Researcher: A phenylalanine on a strand, surrounded by other hydrophobic side chains, marks this site on 2-C-methyl-D-erythritol 2,4-cyclodiphosphate synthase from Thermodesulfobacteriota.

The target sequence is: MNFKVSIGFDLHKLVPGRKLKLCGIEIPFEKGLLGHSDGDVGLHALIDAMLSASGLPDIGTIFSDKDPQYKDIDSIKLLEKTLELVEKKGFKISQIDLTFICDKPKLSPFYEKMKNLLSEKLKIDPSNIGIKAKTTEGLMESLQIEAIACFCLVVLTK

The starting minibinder is: SSSERLEILKAILELLDQFMRRMIRFLVILKELADENPSAKKDKKAKRFKREIDKGLEAAKALQIRIRAAQSRVDASSSSSSSSSSS

Backbone model:
């Protein structure tokens, strides 16, 4: 059996005037994530892990932020393209685990919707998708940092 | 077998190296964001947390060097008959 494991990571600043989208789900909040695309830090960390585990170029190389077709693009579309590339390499997704670093808002009310959307898009059982969030216990507030980060573990099988 | 154990060890070391790369990047970004905020530069709590970030970065980079040294030793062992240089 051949398997590949990788960890992806992304971080985006919270700013006024943008919608907050995480794992394709819009979350009610007063700020959203700043980015070239829709700023979905969860999907970006997942894509980063999928590309790395597949031995493919990073997200910035494949989906250049200099290419106008990707400006403000829905990150779900980037995920769909990434899945095509992963499957073309002969891999299947076995496990996904997302850990958000997020002081506000609380994400737990949205975990089921996030898992269901990812399960649908990636065609894997929701029991193989882990989502959790941790706070910085006041560290980011003390540094006056407003951001959300995500680490994503991906297991691919061939 | 000893060959199977070496392959498992290689995989573990690769995963640890990837984790350290992401952790270092996270800490660097936190430090950069903290440095961009002028009011945080004067806050005593913020200064203390910046020092803790620096200590964490030093520790993480030192650990990463040790992980990569271990990778080189394991790679040399799996080559067994090769005199490849290690980093």
């Amino acid at each position: 059996m051949n398997f590949k494991v990788s960890i992806g990571f992304d971080l985006h600043k919270l700013v006024p005037g943008r919608k907050l989208k995480l794992c394709g789900i819009e979350i009610p909040f007063e700020k959203g994530l700043l980015g070239h695309s829709d700023g979905d830090v969860g999907l970006h960390a997942l894509i980063d892990a999928m590309l790395s585990a597949s031995g493919l170029p990073d997200i910035g190389t494949i989906f250049s932020d200099k290419d106008p077709q990707y400006k403000d693009i829905d990150s779900i579309k980037l995920l769909e393209k990434t899945l095509e590339l992963v499957e073309k390499k002969g891999f299947k997704i076995s496990q996904i685990d997302l850990t958000f670093i997020c002081d506000k808002p609380k994400l737990s009310p949205f975990y089921e919707k996030m898992k269901n959307l990812l399960s649908e898009k990636l065609k894997i059982d929701p029991s193989n998708i882990g989502i959790k969030a941790k706070t910085t216990e006041g560290l980011m507030e003390s540094l006056q940092i407003e951001a959300i980060a995500c680490f994503c573990l991906v297991v691919l099988t061939k | 077998s000893s060959s199977e154990r070496l392959e498992i060890l290689k995989a573990i070391l690769e995963l640890l190296d990837q984790f350290m790369r992401r952790m270092i990047r996270f800490l660097v970004i936190l430090k950069e964001l903290a440095d961009e905020n002028p009011s945080a530069k004067k806050d005593k709590k913020a200064k203390r947390f910046k020092r803790e970030i620096d200590k964490g970065l030093e520790a993480a980079k030192a650990l990463q060097i040790r992980i990569r040294a271990a990778q080189s030793r394991v790679d040399a062992s799996s080559s067994s008959s090769s005199s490849s240089s290690s980093s």

How do they fit together?

Modeller: Every structure and outcome here is a prediction from computer-built interfaces, with nothing measured. The binder's first helix lies across target strands carrying Val5, Ile7, Phe9 and Leu11. Its far end and the following segments meet target residues Leu139 to Ile145. Each round is compared with the template, the best design so far.

Researcher: What happens with F26M in the first helix and F49L in the third?

Modeller: The pair is expected to hurt. Binder Phe26 touches target Phe9, Leu11, Ile101, Ala149 and Phe151, whereas methionine keeps only the phenylalanines. Binder Leu49 retains target Leu139 and trades Ser142 for Leu143. Despite some new contacts elsewhere, losing the broad ring at 26 plausibly leaves the patch underfilled, though neither edit is tested alone.

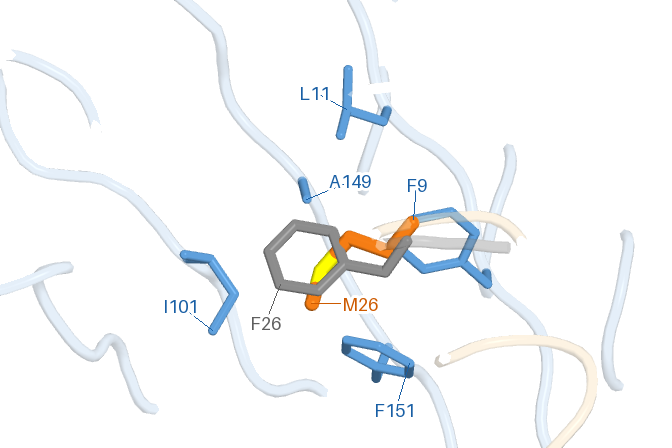
F26M beside target Phe9, Leu11, Ile101, Ala149 and Phe151, with the old side chain gray, the new one orange and target residues blue. Only one of the repeated predictions is pictured each time, with dashes for its possible hydrogen bonds; some don't hold up in repeat predictions, and the text doesn't count them.

Researcher: And D43N, in a binder loop?

Modeller: Predicted binding is about the same. Asp43 only grazes target Ser142, and asparagine makes no lasting contact, so this charge seems to matter little.

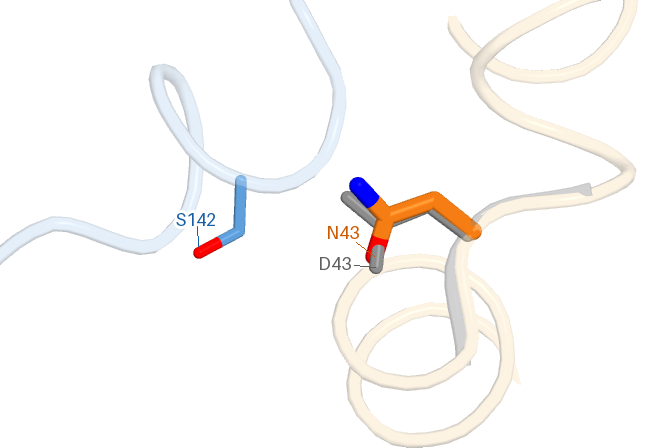
D43N near target Ser142.

Researcher: What about R25P with A34L, both in the first helix?

Modeller: That variant is a far poorer predicted binder, and its placement on the target is uncertain. In the template, Arg25 rests against target Phe9 and Ala34 against target Leu143. Proline lacks the backbone NH needed for helical hydrogen bonding, while leucine may crowd a space suited to alanine. Either could be responsible.

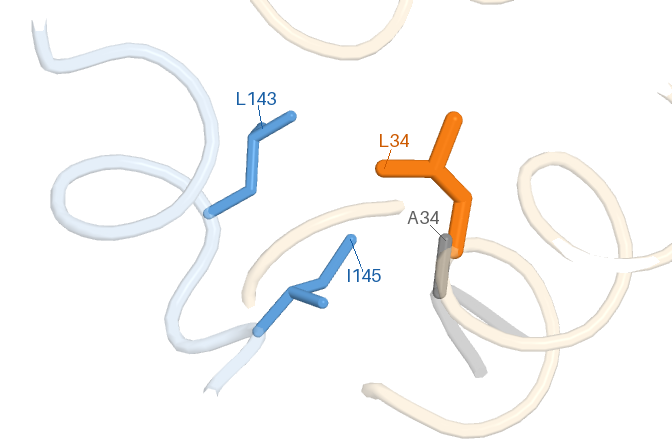
A34L with target Leu143 and Ile145.

Researcher: How does L15Q, earlier in that helix, fare?

Modeller: It is expected to hurt badly. Binder Leu15 sits against target Val5, Ile7 and Leu153, and with glutamine no reliable binding arrangement emerges. Those hydrocarbon side chains offer an amide no hydrogen-bond partners, so shedding its water there is probably costly.

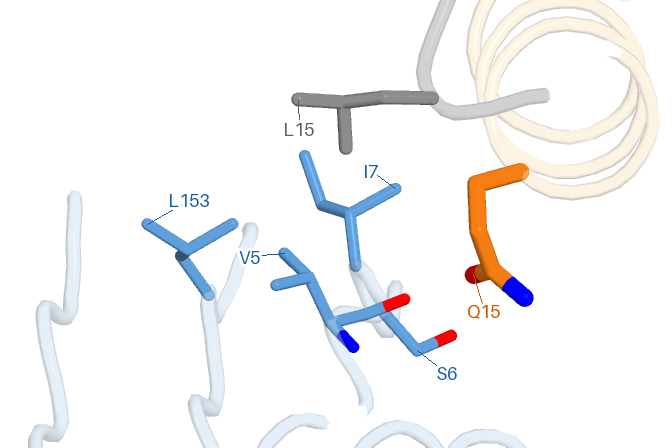
L15Q among target Val5, Ser6, Ile7 and Leu153.

Researcher: What does L30Y do in the same helix?

Modeller: It gives a much poorer predicted binder, with no dependable docking. Binder Leu30 nestles against target Met140 and Ile145. Tyrosine is longer, more rigid and tipped with a hydroxyl, so it may suit neither the shape nor the greasy character of that space.

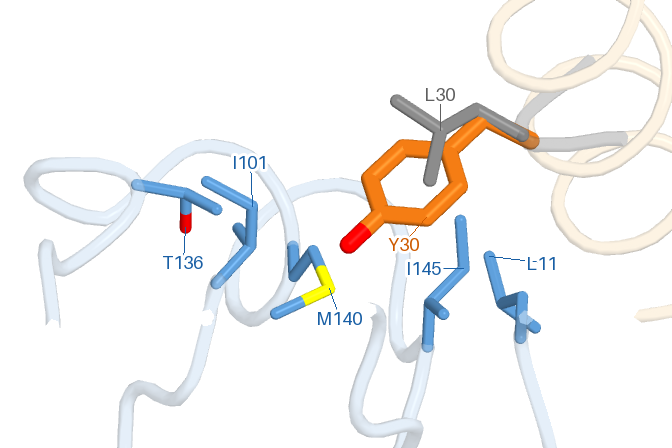
L30Y, laid onto the earlier design's pose, with target Leu11, Ile101, Thr136, Met140 and Ile145.

Researcher: Suppose the edits are I29W and L30W, side by side?

Modeller: Together they are expected to hurt severely. Binder Ile29 ordinarily meets target Leu11, next to Leu30 on target Met140 and Ile145, but this variant cannot be placed with confidence. Adjacent indole rings may be too bulky. That agrees with tyrosine at 30, although it leaves tryptophan at 29 unresolved.

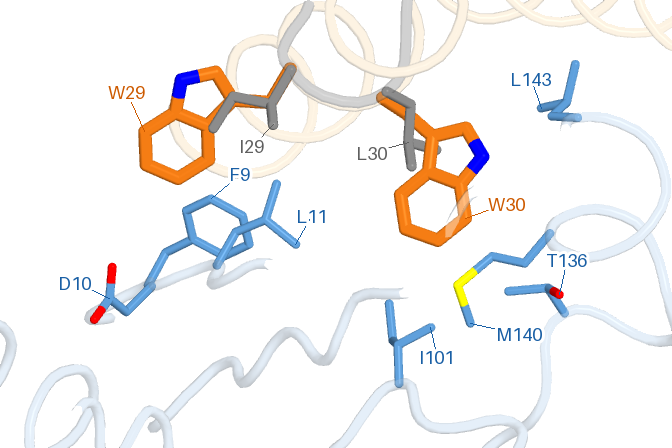
L30W and I29W with target Phe9, Asp10, Leu11, Ile101, Thr136, Met140 and Leu143.

Researcher: And I29P combined with F49V?

Modeller: This is a far poorer predicted binder, and where it would sit is unclear. The edits replace Ile29, which contacts target Leu11, and Phe49, which contacts target Leu139 and Ser142. Proline probably distorts the main binding helix, but valine also shortens the reach from the third helix and may share the blame.

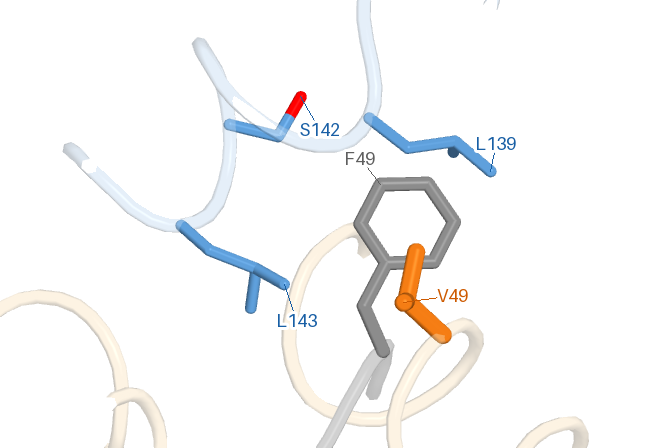
F49V near target Leu139, Ser142 and Leu143.

Researcher: What about R25M by itself?

Modeller: It is expected neither to help nor to hurt. Methionine leans on target Phe9 just as binder Arg25 does. The contact apparently needs no positive charge, and a flexible nonpolar chain can stand in for arginine's stem.

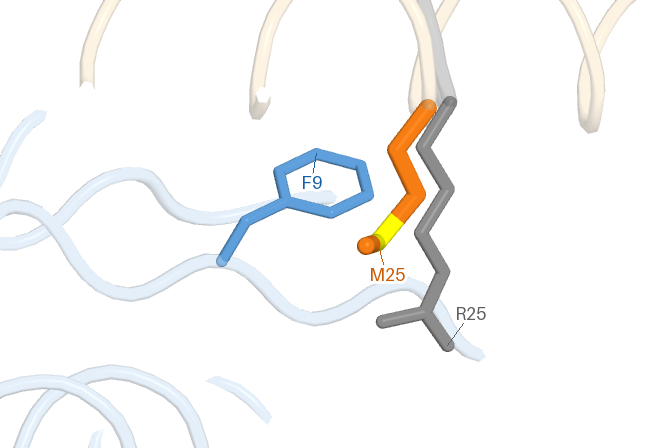
R25M against target Phe9.

Researcher: And S81V, near the binder's C-terminus?

Modeller: Predicted binding is essentially unchanged. Neither serine nor valine holds a contact with the target from this part of the third helix, so the added hydrophobic surface has no partner there.

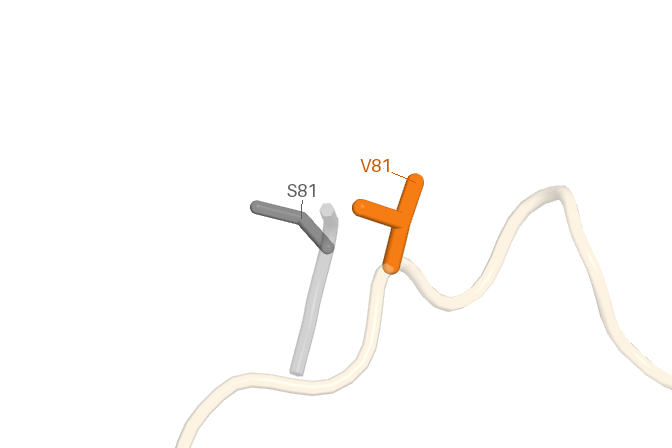
S81V, with no target residue close enough to draw.

Researcher: How about R22S in the first helix with I53K in the third?

Modeller: The result is a poorer predicted binder whose position is uncertain. Binder Arg22 hydrogen-bonds to the backbone of target Ile7, lies against Ile7, Phe9 and Phe151, and forms a salt bridge with target Asp48. Serine is probably too short to replace much of that. Binder Ile53 only brushes target Leu143, but a charge there could also contribute.

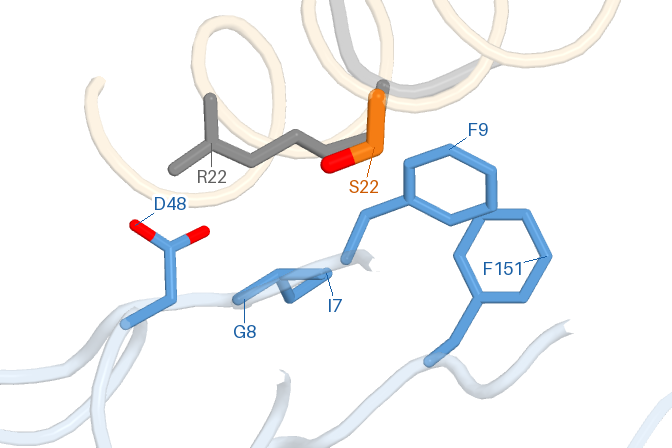
R22S with target Ile7, Gly8, Phe9, Asp48 and Phe151.

Researcher: What if it is R22L, with A46H in the third helix?

Modeller: That is a comparable predicted binder. Leu22 covers target Ile7, Gly8 and Phe9, giving up the hydrogen bond, the salt bridge and the Phe151 contact. Binder His46 settles against target Leu143, which alanine scarcely reaches, while binder Ala34 loses Leu143 and Phe49 loses target Ser142. Gains and losses may cancel, and the salt bridge looks dispensable in this combination.

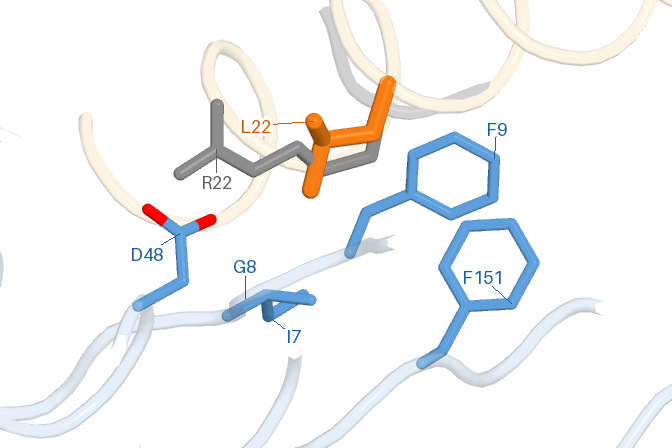
R22L with target Ile7, Gly8, Phe9, Asp48 and Phe151.

Researcher: Does S39T, in the second helix, change anything?

Modeller: Its expected effect is neutral. Both serine and threonine carry a hydroxyl, and both hydrogen-bond to target Gln144. The extra methyl brings no new contact, so the starting design remains the template.

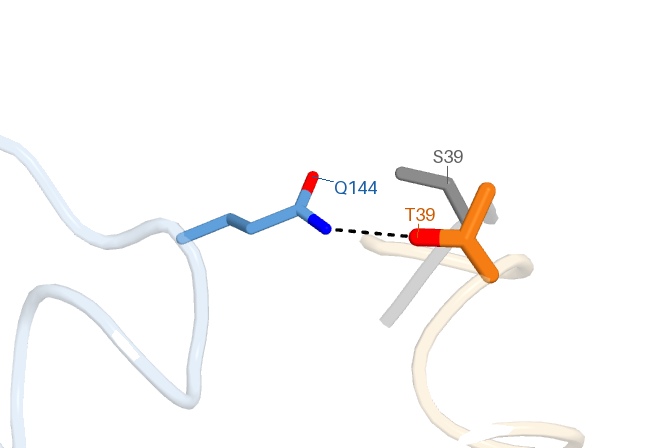
S39T beside target Gln144.

Researcher: What does F49K do alone?

Modeller: It is expected to help, and it joins the template. Binder Phe49 touches target Leu139 and Ser142, while lysine lies along Leu139 and Leu143. Its hydrocarbon stem may cover those leucines while its charged tip stays in water. Leucine at 49 reaches the same residues in the poorer variant containing F26M, so these contacts alone do not guarantee a gain.

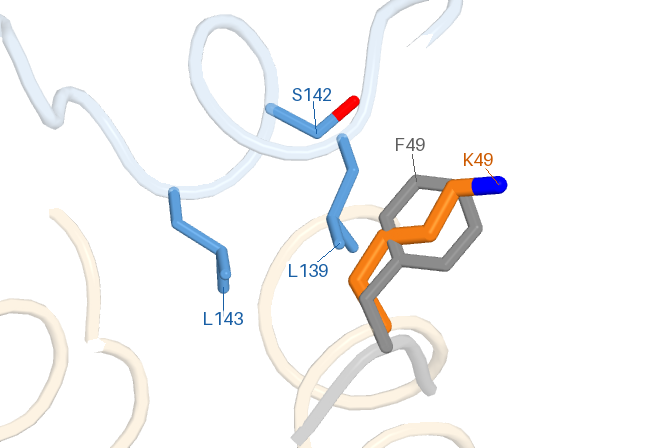
F49K with target Leu139, Ser142 and Leu143.

Researcher: On that template, what about I29A with I53T?

Modeller: They make a poorer predicted binder. Ala29 still touches target Leu11, Thr53 skims target Leu139 and Leu143, and binder Ala40 gains a contact with target Gln144. The contacts alone do not explain the decline. Both edits remove hydrophobic bulk, which could loosen the interface or the binder's own fold.

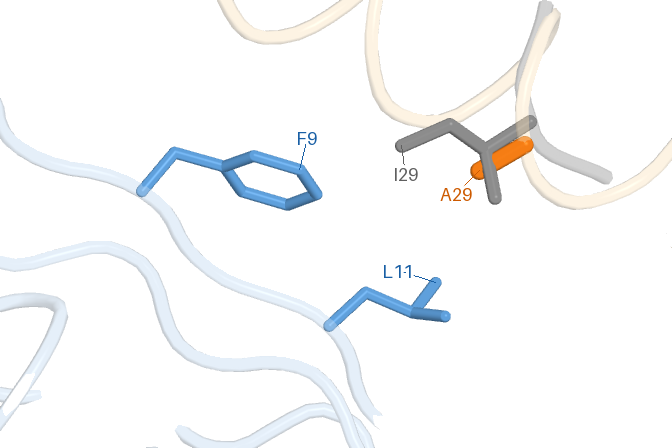
I29A near target Phe9 and Leu11.

Researcher: And L15V?

Modeller: Valine gives a better predicted binder and is carried forward. In the current template, binder Leu15 contacts target Val5 and Ile7, whereas Val15 keeps only Val5, so added contact cannot account for the gain. Taken with the glutamine result, it suggests this position favors a nonpolar group, and a compact one may let the helix sit more comfortably.

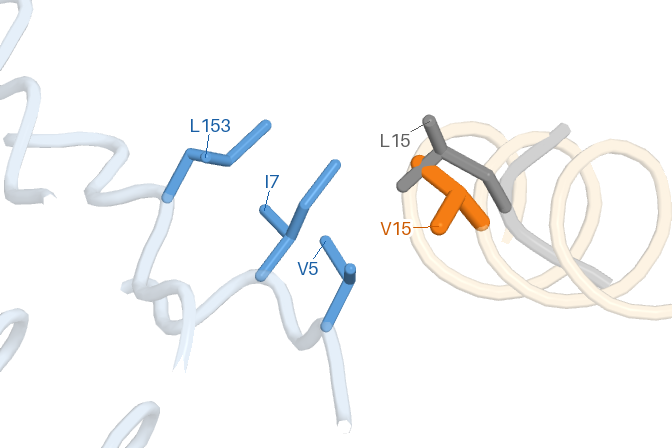
L15V with target Val5, Ile7 and Leu153.

Researcher: What about F19L, one helical turn along?

Modeller: It leaves predicted binding roughly level, so the template keeps Phe19. Leucine maintains the contact with target Ile7, and binder Met23 picks up target Phe151. Hydrophobic cover seems sufficient here, with no particular need for a ring.

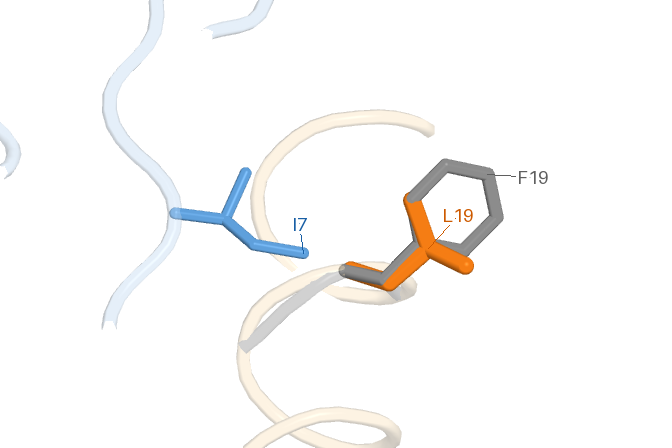
F19L against target Ile7.

Researcher: How do A11I and R22H, both in the first helix, fare together?

Modeller: The pair is expected to help, and both enter the template. Binder Ala11 hardly reaches target Phe3, while isoleucine makes contact with target Val5. His22 loses the salt bridge to target Asp48 but keeps the hydrogen bond to Ile7's backbone and lies against target Ile7, Gly8, Phe9 and Phe151. Its flat, polar ring may suit the opening over glycine.

Elsewhere, binder Ile8 gains target Met1 and binder Phe19 gains target Phe151, while binder Gln18 loses its hydrogen bond to target Ser6. The benefit cannot be assigned to either edit separately.

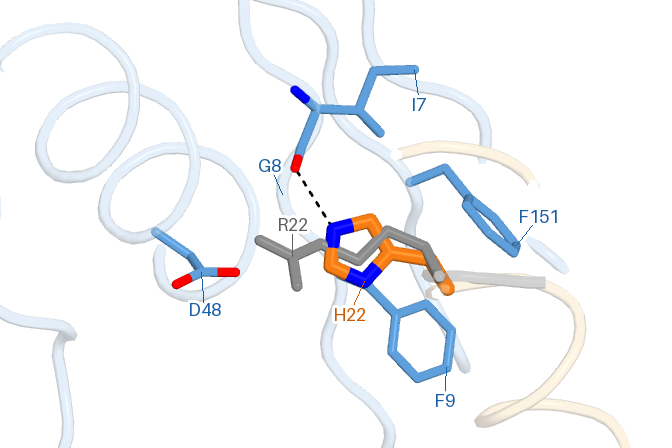
R22H with target Ile7, Gly8, Phe9, Asp48 and Phe151.

Researcher: Which design comes out best overall?

Modeller: The one carrying A11I, L15V, R22H and F49K. It is a far better predicted binder than the start, with a confidently modelled interface in which Val15 again touches target Ile7 as well as Val5.

Its sequence is: SSSERLEILKIILEVLDQFMRHMIRFLVILKELADENPSAKKDKKAKRKKREIDKGLEAAKALQIRIRAAQSRVDASSSSSSSSSSS

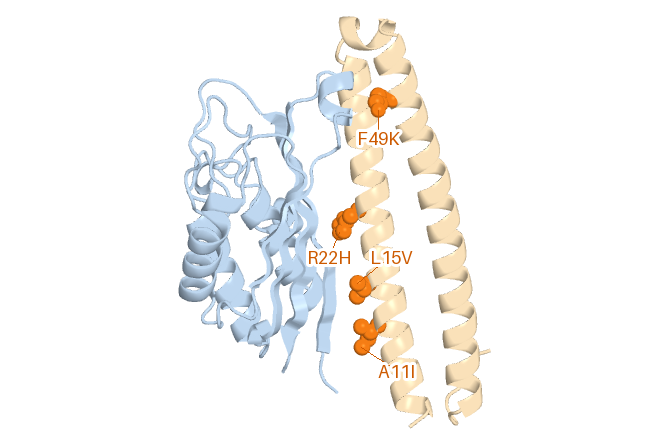
The whole final complex, with the target pale blue, the binder pale orange and side chains that differ from the start shown as orange spheres.

Researcher: So what does this target want from a binder?

Modeller: The predictions favor an unbroken helix presenting well-fitted hydrophobic side chains to the target's strands. Binder positions 11, 15 and 19 cover target Val5 and Ile7, with compact valine preferred at 15 and either phenylalanine or leucine accepted at 19. Binder Phe26 spans target Phe9, Leu11, Ile101 and Ala149. Medium aliphatic residues at binder 29 and 30 meet target Leu11, Met140 and Ile145.

Polar groups are favored where they have partners or access to water. Binder Gln18 and His22 bond to target Ile7's backbone, and binder Asn37 and a hydroxyl at 39 engage target Gln144. Binder Lys49 offers its stem to target Leu139 and Leu143. Neither a salt bridge to target Asp48 nor a charge at binder 25 appears necessary.

The predictions argue most directly against glutamine at binder 15 and tyrosine at 30. On evidence from paired edits, they also discourage proline in the first helix, tryptophans at 29 and 30 together, and trimming side chains too far at 22, 26, 29 or 53.